Nanobody variants against a peanut replication protein A domain

The target is the replication protein A 70 kDa DNA-binding subunit B/D first OB fold domain-containing protein of Arachis hypogaea: MPHPFDMISKMHPPREAWKLKVRVLRPCVVPSFGNHEVPNSIEMILLDEHCEKIQATVKKQLLNRFRDHIVEGQVYRMAYFTVVSNHGSYRVTSHEFKLVFLHQTTVIAVDEDVIPKT

The starting nanobody, numbered sequentially along its chain, is the first baseline: QVQLAETGGGLVQPGGARTLSCAASESASRIYAMGWYRQAPGKPRELVAEILKNGNTLYGDSLKGRFTISRDNAANTVNLQMNNLAPEDTALYYCNAELIRGRSYYDYWGQGTQVTVSS

Structure prediction before any mutation:
Amino acid sequence: MPHPFDMISKMHPPREAWKLKVRVLRPCVVPSFGNHEVPNSIEMILLDEHCEKIQATVKKQLLNRFRDHIVEGQVYRMAYFTVVSNHGSYRVTSHEFKLVFLHQTTVIAVDEDVIPKT
Amino acid sequence: QVQLAETGGGLVQPGGARTLSCAASESASRIYAMGWYRQAPGKPRELVAEILKNGNTLYGDSLKGRFTISRDNAANTVNLQMNNLAPEDTALYYCNAELIRGRSYYDYWGQGTQVTVSS
């Protein structure tokens, strides 16, 4: 029976209803340009069981909701993102797109499985 | 350990409506997510709709607005209301449940119920 998770390699805009099982790599709280005490975003890399990587962003207005839930190396069931072109100076994956968390984005920790640690 | 039973499938005319129900052997309040997937012949299984423990819902891309998922805790069921059905909605519809206990992830599937939209 196929499991319910989508492949990172198949992700595309404008679809938002993506369900992923992914390991979080290198989460980083990025400070605001003009005030280093004020966080601006969380940036991270998501890795799936097919060894595909995609960048993901939690924008400033959602930080309090997601900051305590995102732990480096932990595997999560995540769902529901905006998918956008990966044009920024912070491009650290080869994926054409990156993900942006939404207020409806779900994140829950699950056991480690076959997903690579790097 | 979770058994899922789908009901409500059958033949329906284009433009018609139908409600699918899924009864779970485990309390719906203990299940992290329940939902519906569908599979037409020769096509991959795709998400139709899901409802989370907290009440949040997710819909497949082309289905939003015509289909509504809801949970009936008294009946221990999850229901899919399908309106304005078209031939492309013909598929075997599967109930799915996801349990997360601690960090252990489990998923369960029903046997499926066929929905056929034809004139």
């Amino acid at each position: 029976m196929p499991h319910p998770f989508d492949m990172i390699s198949k992700m595309h805009p404008p679809r938002e209803a993506w369900k992923l099982k992914v390991r979080v790599l290198r989460p980083c709280v990025v400070p605001s340009f003009g005030n280093h005490e004020v966080p601006n975003s969380i940036e991270m890399i998501l890795l799936d069981e097919h060894c595909e990587k995609i960048q993901a962003t939690v924008k400033k207005q959602l930080l309090n909701r997601f900051r305590d839930h995102i732990v480096e190396g932990q595997v999560y069931r995540m769902a529901y993102f905006t998918v956008v072109s990966n044009h920024g100076s912070y491009r650290v994956t080869s994926h054409e797109f990156k993900l942006v968390f939404l207020h409806q984005t779900t994140v829950i920790a699950v056991d480690e499985d076959v997903i690579p640690k790097t | 350990q979770v058994q899922l039973a789908e009901t409500g499938g059958g033949l329906v005319q284009p433009g018609g409506a139908r409600t699918l129900s899924c009864a779970a052997s485990e309390s719906a309040s203990r299940i992290y997510a329940m939902g519906w997937y569908r599979q037409a012949p020769g096509k991959p299984r795709e998400l139709v709709a899901e409802i989370l423990k907290n009440g949040n819902t997710l819909y497949g891309d082309s289905l939003k607005g015509r289909f509504t998922i809801s949970r009936d805790n008294a009946a221990n069921t999850v229901n899919l209301q399908m309106n304005n059905l078209a031939p492309e909605d013909t598929a075997l519809y599967y109930c799915n449940a996801e349990l997360i206990r601690g960090r252990s992830y489990y998923d369960y599937w029903g046997q499926g119920t066929q929905v056929t939209v034809s004139s």

Nothing here is measured in a lab: every structure and outcome is a computed prediction.

1. Is the binder predicted to attach better after p.Tyr32Pro? No, far less well. Tyr32, in CDR1, rests against the target's Arg77 and Ile108, whereas the variant has no reliable placement. Proline removes the aromatic surface and constrains the backbone, and either could matter.

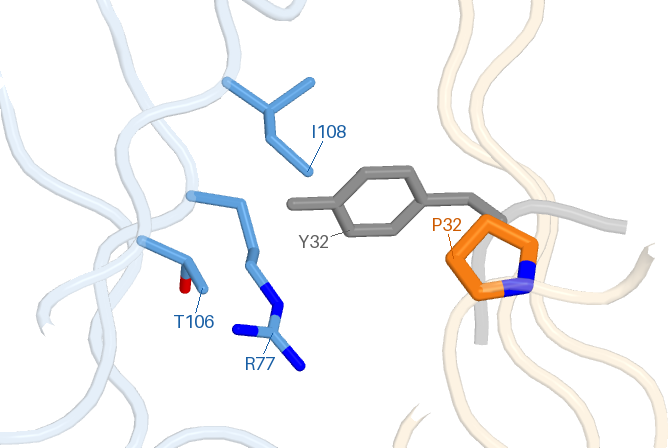
p.Tyr32Pro near target Arg77, Thr106 and Ile108, with the old side chain gray, the new orange and target residues blue. Throughout, dashed lines are the polar contacts of just the one model drawn; the discussion ignores those that don't recur across predictions.

2. Does p.Glu98Asp reduce the binder's predicted hold? Yes, the hold is reduced. Glu98, in CDR3, forms salt bridges with the target's Lys19 and Arg77, and the variant's position is uncertain. Aspartate keeps the charge but is one carbon shorter, so reach probably matters here.

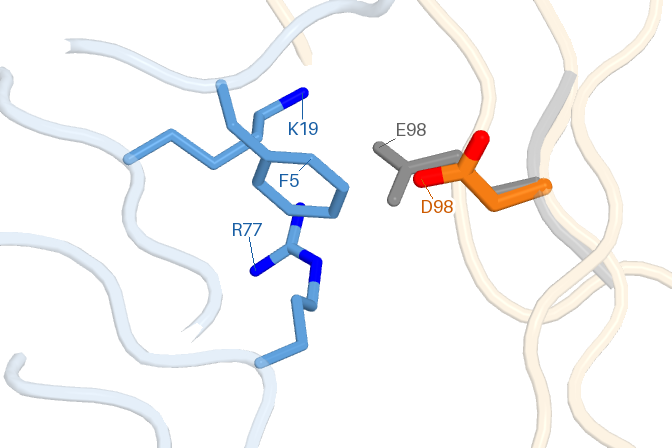
p.Glu98Asp overlaid on the baseline, near target Phe5, Lys19 and Arg77.

3. Would p.Glu50Tyr make the binder better? Probably not; it looks far worse. Glu50, in CDR2, pairs with the same target residues, Lys19 and Arg77. No convincing complex emerges with tyrosine, plausibly because a bulky neutral ring cannot balance their positive charges.

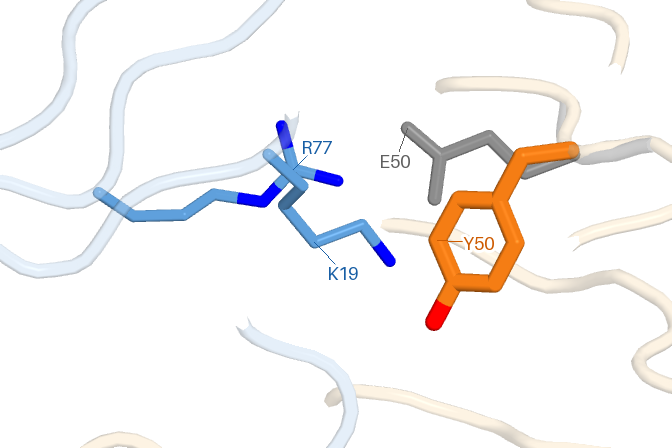
p.Glu50Tyr overlaid on the baseline, near target Lys19 and Arg77.

4. Is attachment expected to improve with p.Leu52Phe and p.Gly102Arg? No, it is much poorer. Leu52 in CDR2 sits against the target's Thr106, while Gly102 in CDR3 only grazes target Ala109. Both swaps add bulk and the variant finds no dependable fit, but this pair alone cannot assign the blame.

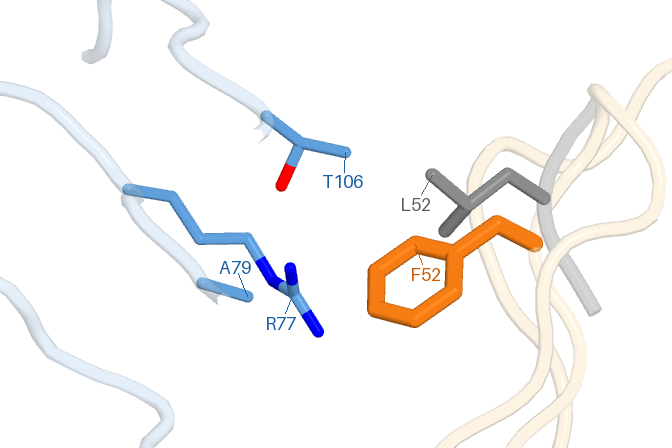
p.Leu52Phe near target Arg77, Ala79 and Thr106.

5. Do p.Glu50Arg and p.Arg103Asn weaken the modelled hold? Yes, greatly, and the binder's placement becomes unclear. The first swap puts a positive charge where Glu50 pairs with target Lys19 and Arg77, which likely repels them. The second shortens CDR3's Arg103, which hydrogen-bonds to target Gln74, lies against Val110 and Asp111, and bonds with Asp111 backbone to backbone.

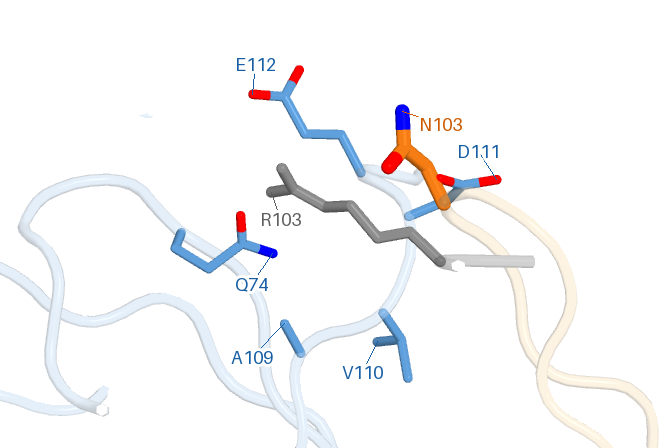
p.Arg103Asn overlaid on the baseline, near target Gln74, Val110 and Asp111.

6. Would p.Leu58Ile with p.Ser104Trp improve the binder? Probably not; it looks about the same, although it sits differently. Position 58 in CDR2 trades the target's Tyr80 for Gln104 and Thr106. In CDR3, Ser104 only skims target Asp111, whereas tryptophan lies against Pro2, His3 and Pro4. The new contacts bring no net gain, and the baseline stays.

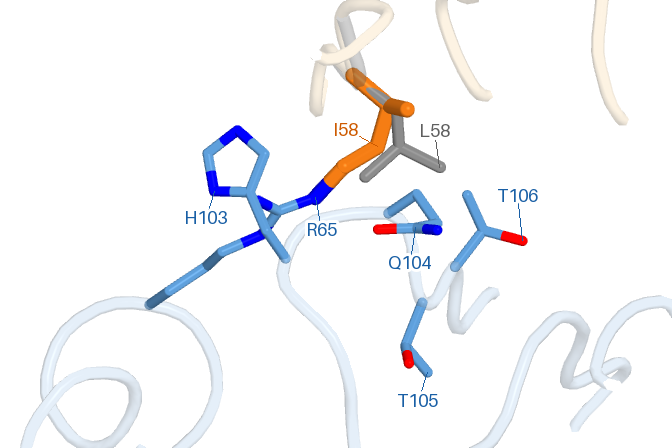
p.Leu58Ile near target Gln104 and Thr106, with the old binder overlaid on the new pose.

7. Does the binder attach better, as computed, after p.Asp107Glu? No, about as before. The longer CDR3 side chain turns a glancing touch on the target's Pro4 into closer packing. Proline offers the acid no charged partner, which may explain the lack of benefit. The swap is not kept.

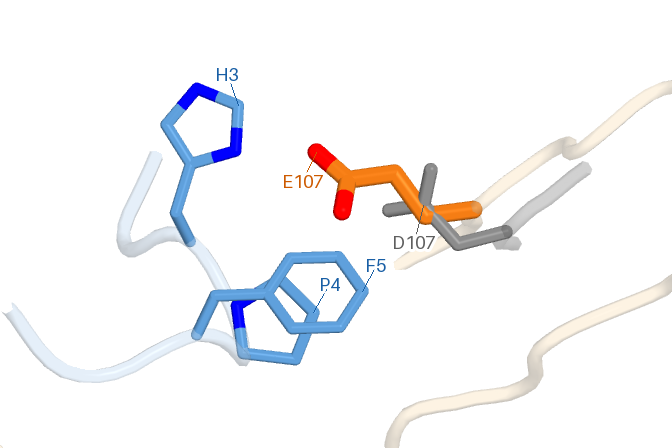
p.Asp107Glu near target His3, Pro4 and Phe5.

8. Do p.Glu50Asp and p.Tyr59Lys loosen the predicted hold? No, it becomes firmer. Asp50 keeps both salt bridges to target Lys19 and Arg77, and CDR2's Lys59, like the tyrosine before it, only brushes target Ala17. Framework Trp109 gains a hydrogen bond to the backbone of target Pro2. The shorter acid may let the surfaces settle closer, though neither swap is tested alone. Both enter the baseline.

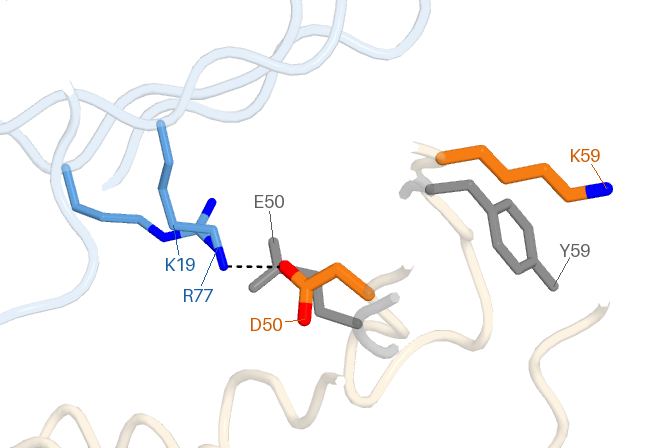
p.Glu50Asp and p.Tyr59Lys, with target Lys19 and Arg77.

9. Would p.Glu98Lys and p.Tyr105Phe make a better binder? Probably not; it looks much worse, with no trustworthy pose. Lysine reverses the charge facing target Lys19 and Arg77. Phenylalanine removes only the hydroxyl from a CDR3 ring lying against target Phe5 and Val110, so the charge reversal is the likelier cause.

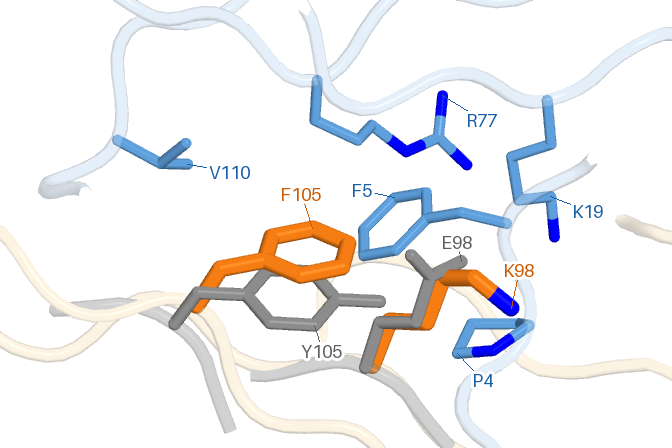
p.Tyr105Phe and p.Glu98Lys overlaid on the baseline, near target Phe5, Lys19, Arg77 and Val110.

10. Is the binder predicted to attach better with p.Leu52Phe alone? No, far less well. Leucine fits against the target's Thr106, while the phenylalanine variant cannot be placed with confidence. The spot seems too tight for a rigid ring, which could also account for variant 4.

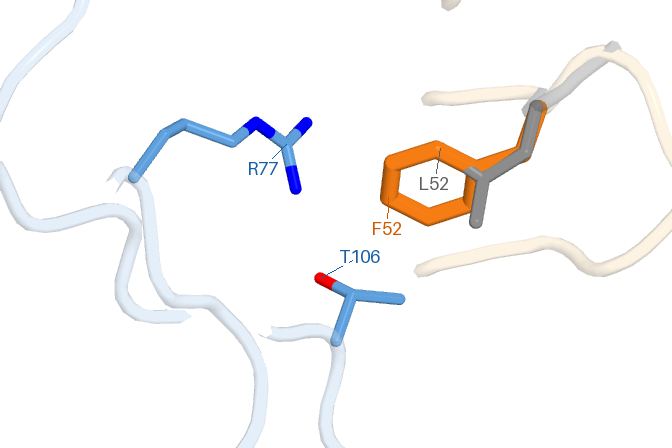
p.Leu52Phe overlaid on the baseline, near target Arg77 and Thr106.

11. Do p.Ile100Lys and p.Arg103Met reduce the expected hold? Yes, sharply, leaving no clear binding position. Lysine brings a charge to where CDR3's Ile100 meets the target's nonpolar Ile108 and Val110. Methionine cannot reproduce Arg103's side-chain hydrogen bond to target Gln74. Either change could be responsible.

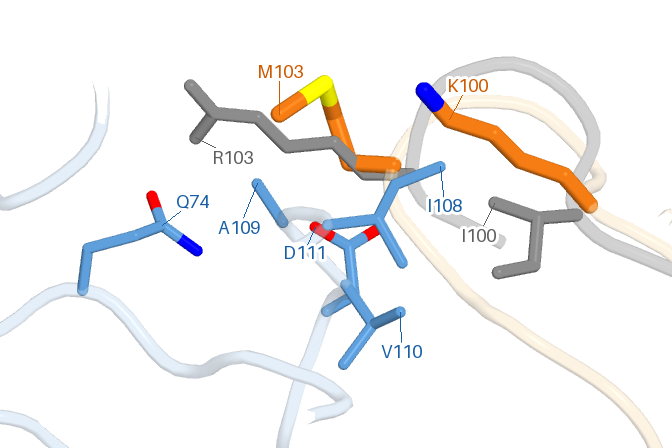
p.Arg103Met and p.Ile100Lys overlaid on the baseline, near target Gln74, Ile108, Val110 and Asp111.

12. Would p.Ala33Val and p.Leu58Phe improve the binder? Probably, yes. Where Leu58 meets only target Tyr80, Phe58 spreads across Glu16, Ala17, Tyr80 and Gln104. Position 33 in CDR1 stays marginal, grazing target Tyr80 instead of Arg77.

As the binder shifts, its Asp50 gives up the salt bridge to target Arg77 and hydrogen-bonds to Tyr80, which its Leu52 now also touches. Its Tyr32 moves from target Arg77 and Ile108 to Thr106. The ring's broad contact is a plausible source of the gain, but the swaps are not separated. Both join the baseline.

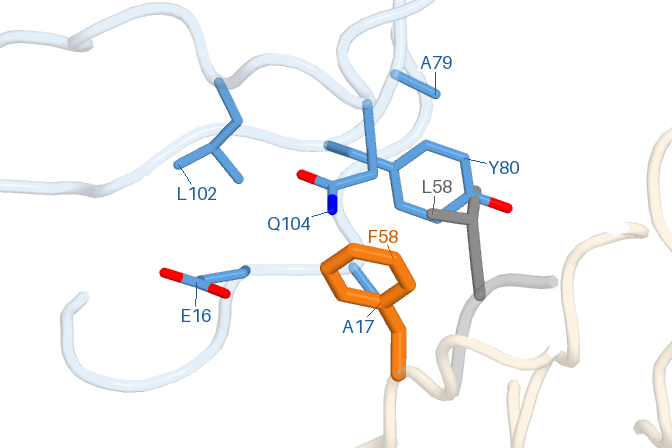
p.Leu58Phe near target Glu16, Ala17, Tyr80, Leu102 and Gln104.

13. Is attachment computed to be better after p.Leu99Asp? Yes, it is better, and the swap is kept. Neither residue at this CDR3 position makes steady contact with the target, so the effect is presumably indirect. The binder's Asn96 gains a hydrogen bond to target His3 as its Asp107 loses one. Its Glu98 now leans on His3, and framework Leu47 on target Ala17.

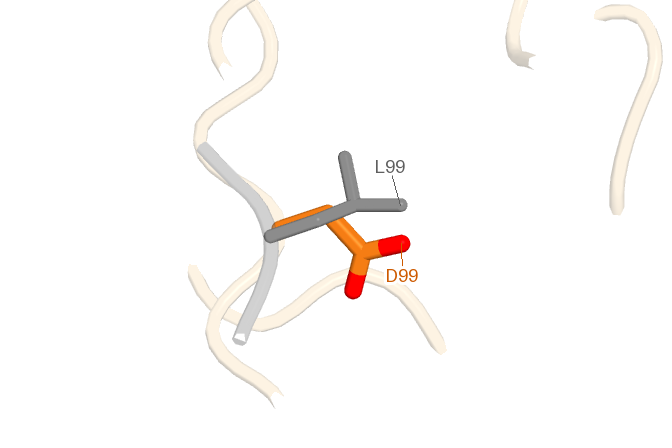
p.Leu99Asp, with no target residue close enough to draw.

14. Do p.Phe58Ile and p.Glu98Arg weaken the predicted hold? Yes, severely, and no credible complex forms. Isoleucine removes the ring covering target Glu16, Ala17, Tyr80, Leu102 and Gln104. Arginine replaces Glu98's salt bridge to target Lys19 with a likely repulsion. Isoleucine is tolerated in variant 6, albeit in another pose, which casts more suspicion on the charge.

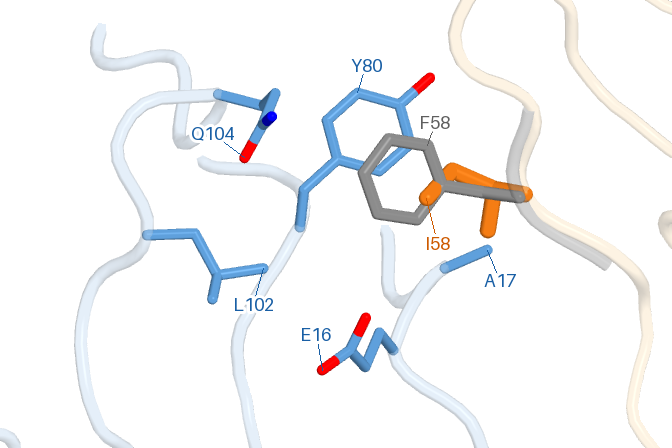
p.Phe58Ile overlaid on the baseline, near target Glu16, Ala17, Tyr80, Leu102 and Gln104.

15. Would p.Asp50Tyr with p.Phe58Tyr make the binder better? Probably not; it looks far worse, and its placement is unresolved. Asp50 pairs with target Lys19 and hydrogen-bonds to Tyr80. Tyrosine there removes the charge, as in variant 3, and may suffice to explain the loss. The effect of the added hydroxyl at position 58 remains unknown.

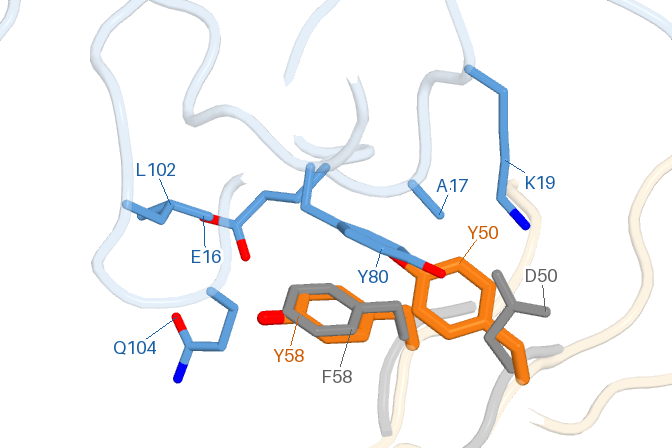
p.Phe58Tyr and p.Asp50Tyr overlaid on the baseline, near target Glu16, Lys19, Tyr80 and Gln104.

16. Is the binder expected to attach better after p.Asp50Val and p.Glu98Gln? No, much less well, with no settled pose. Together the swaps neutralize both acids that pair with target Lys19. Glutamine keeps glutamate's size and valine is small, so lost charge is a likelier explanation than crowding.

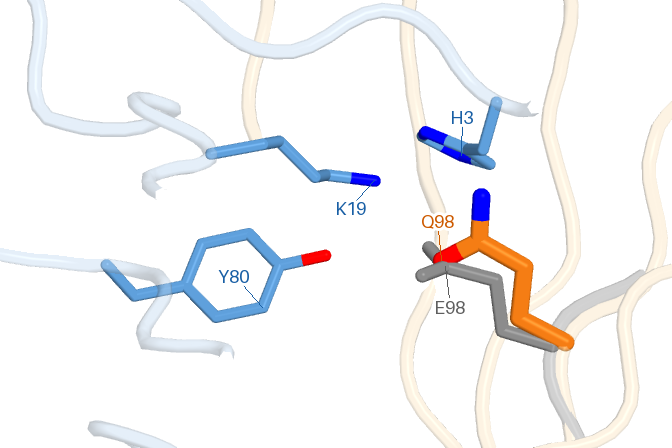
p.Glu98Gln overlaid on the baseline, near target His3, Lys19 and Tyr80.

17. Does p.Asp50Arg reduce the modelled hold? Yes, by a wide margin. Arginine still hydrogen-bonds to and rests against target Tyr80, but the salt bridge to Lys19 is gone and the binder adopts another pose. Contact with Tyr80 apparently cannot make up for losing the negative charge.

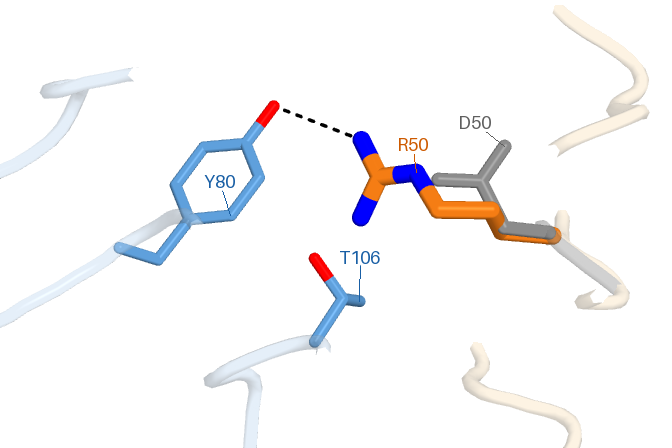
p.Asp50Arg near target Tyr80 and Thr106, with the old binder overlaid on the new pose.

The best design overall is variant 13, carrying p.Ala33Val, p.Glu50Asp, p.Leu58Phe, p.Tyr59Lys and p.Leu99Asp. It is predicted to bind far better than the start, with a confidently modelled interface. Its sequence is: QVQLAETGGGLVQPGGARTLSCAASESASRIYVMGWYRQAPGKPRELVADILKNGNTFKGDSLKGRFTISRDNAANTVNLQMNNLAPEDTALYYCNAEDIRGRSYYDYWGQGTQVTVSS

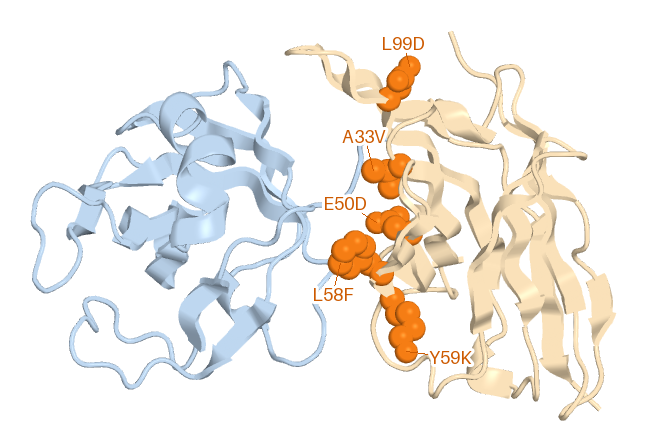
The final complex, with the target pale blue, the binder pale orange and side chains that differ from the start as orange spheres.

Above all, the predictions favor two binder acids facing the target's Lys19: aspartate or glutamate at 50, and the longer glutamate at 98. They also favor leucine at 52 and, along with Val33, phenylalanine at 58, so that CDR2 packs around target Tyr80 and Gln104. Aspartate at 99 seems to help without touching the target.

Around this core, the binder's Tyr32, Ile100 and Tyr105 offer aromatic or nonpolar surface to the target's Thr106 and Ile108, and Tyr105 hydrogen-bonds to Arg77. The binder's Tyr37, Asn96, Asp107 and Trp109 supply hydrogen bonds to the target's N-terminal loop, while its Asp61 pairs with target Arg15. Most of these supporting positions are never tested alone.

The predictions argue against neutral or positive side chains at 50 and 98, a shortened acid at 98, phenylalanine at 52 and proline at 32. Less certainly, they discourage a charge at 100, where the target presents a nonpolar surface.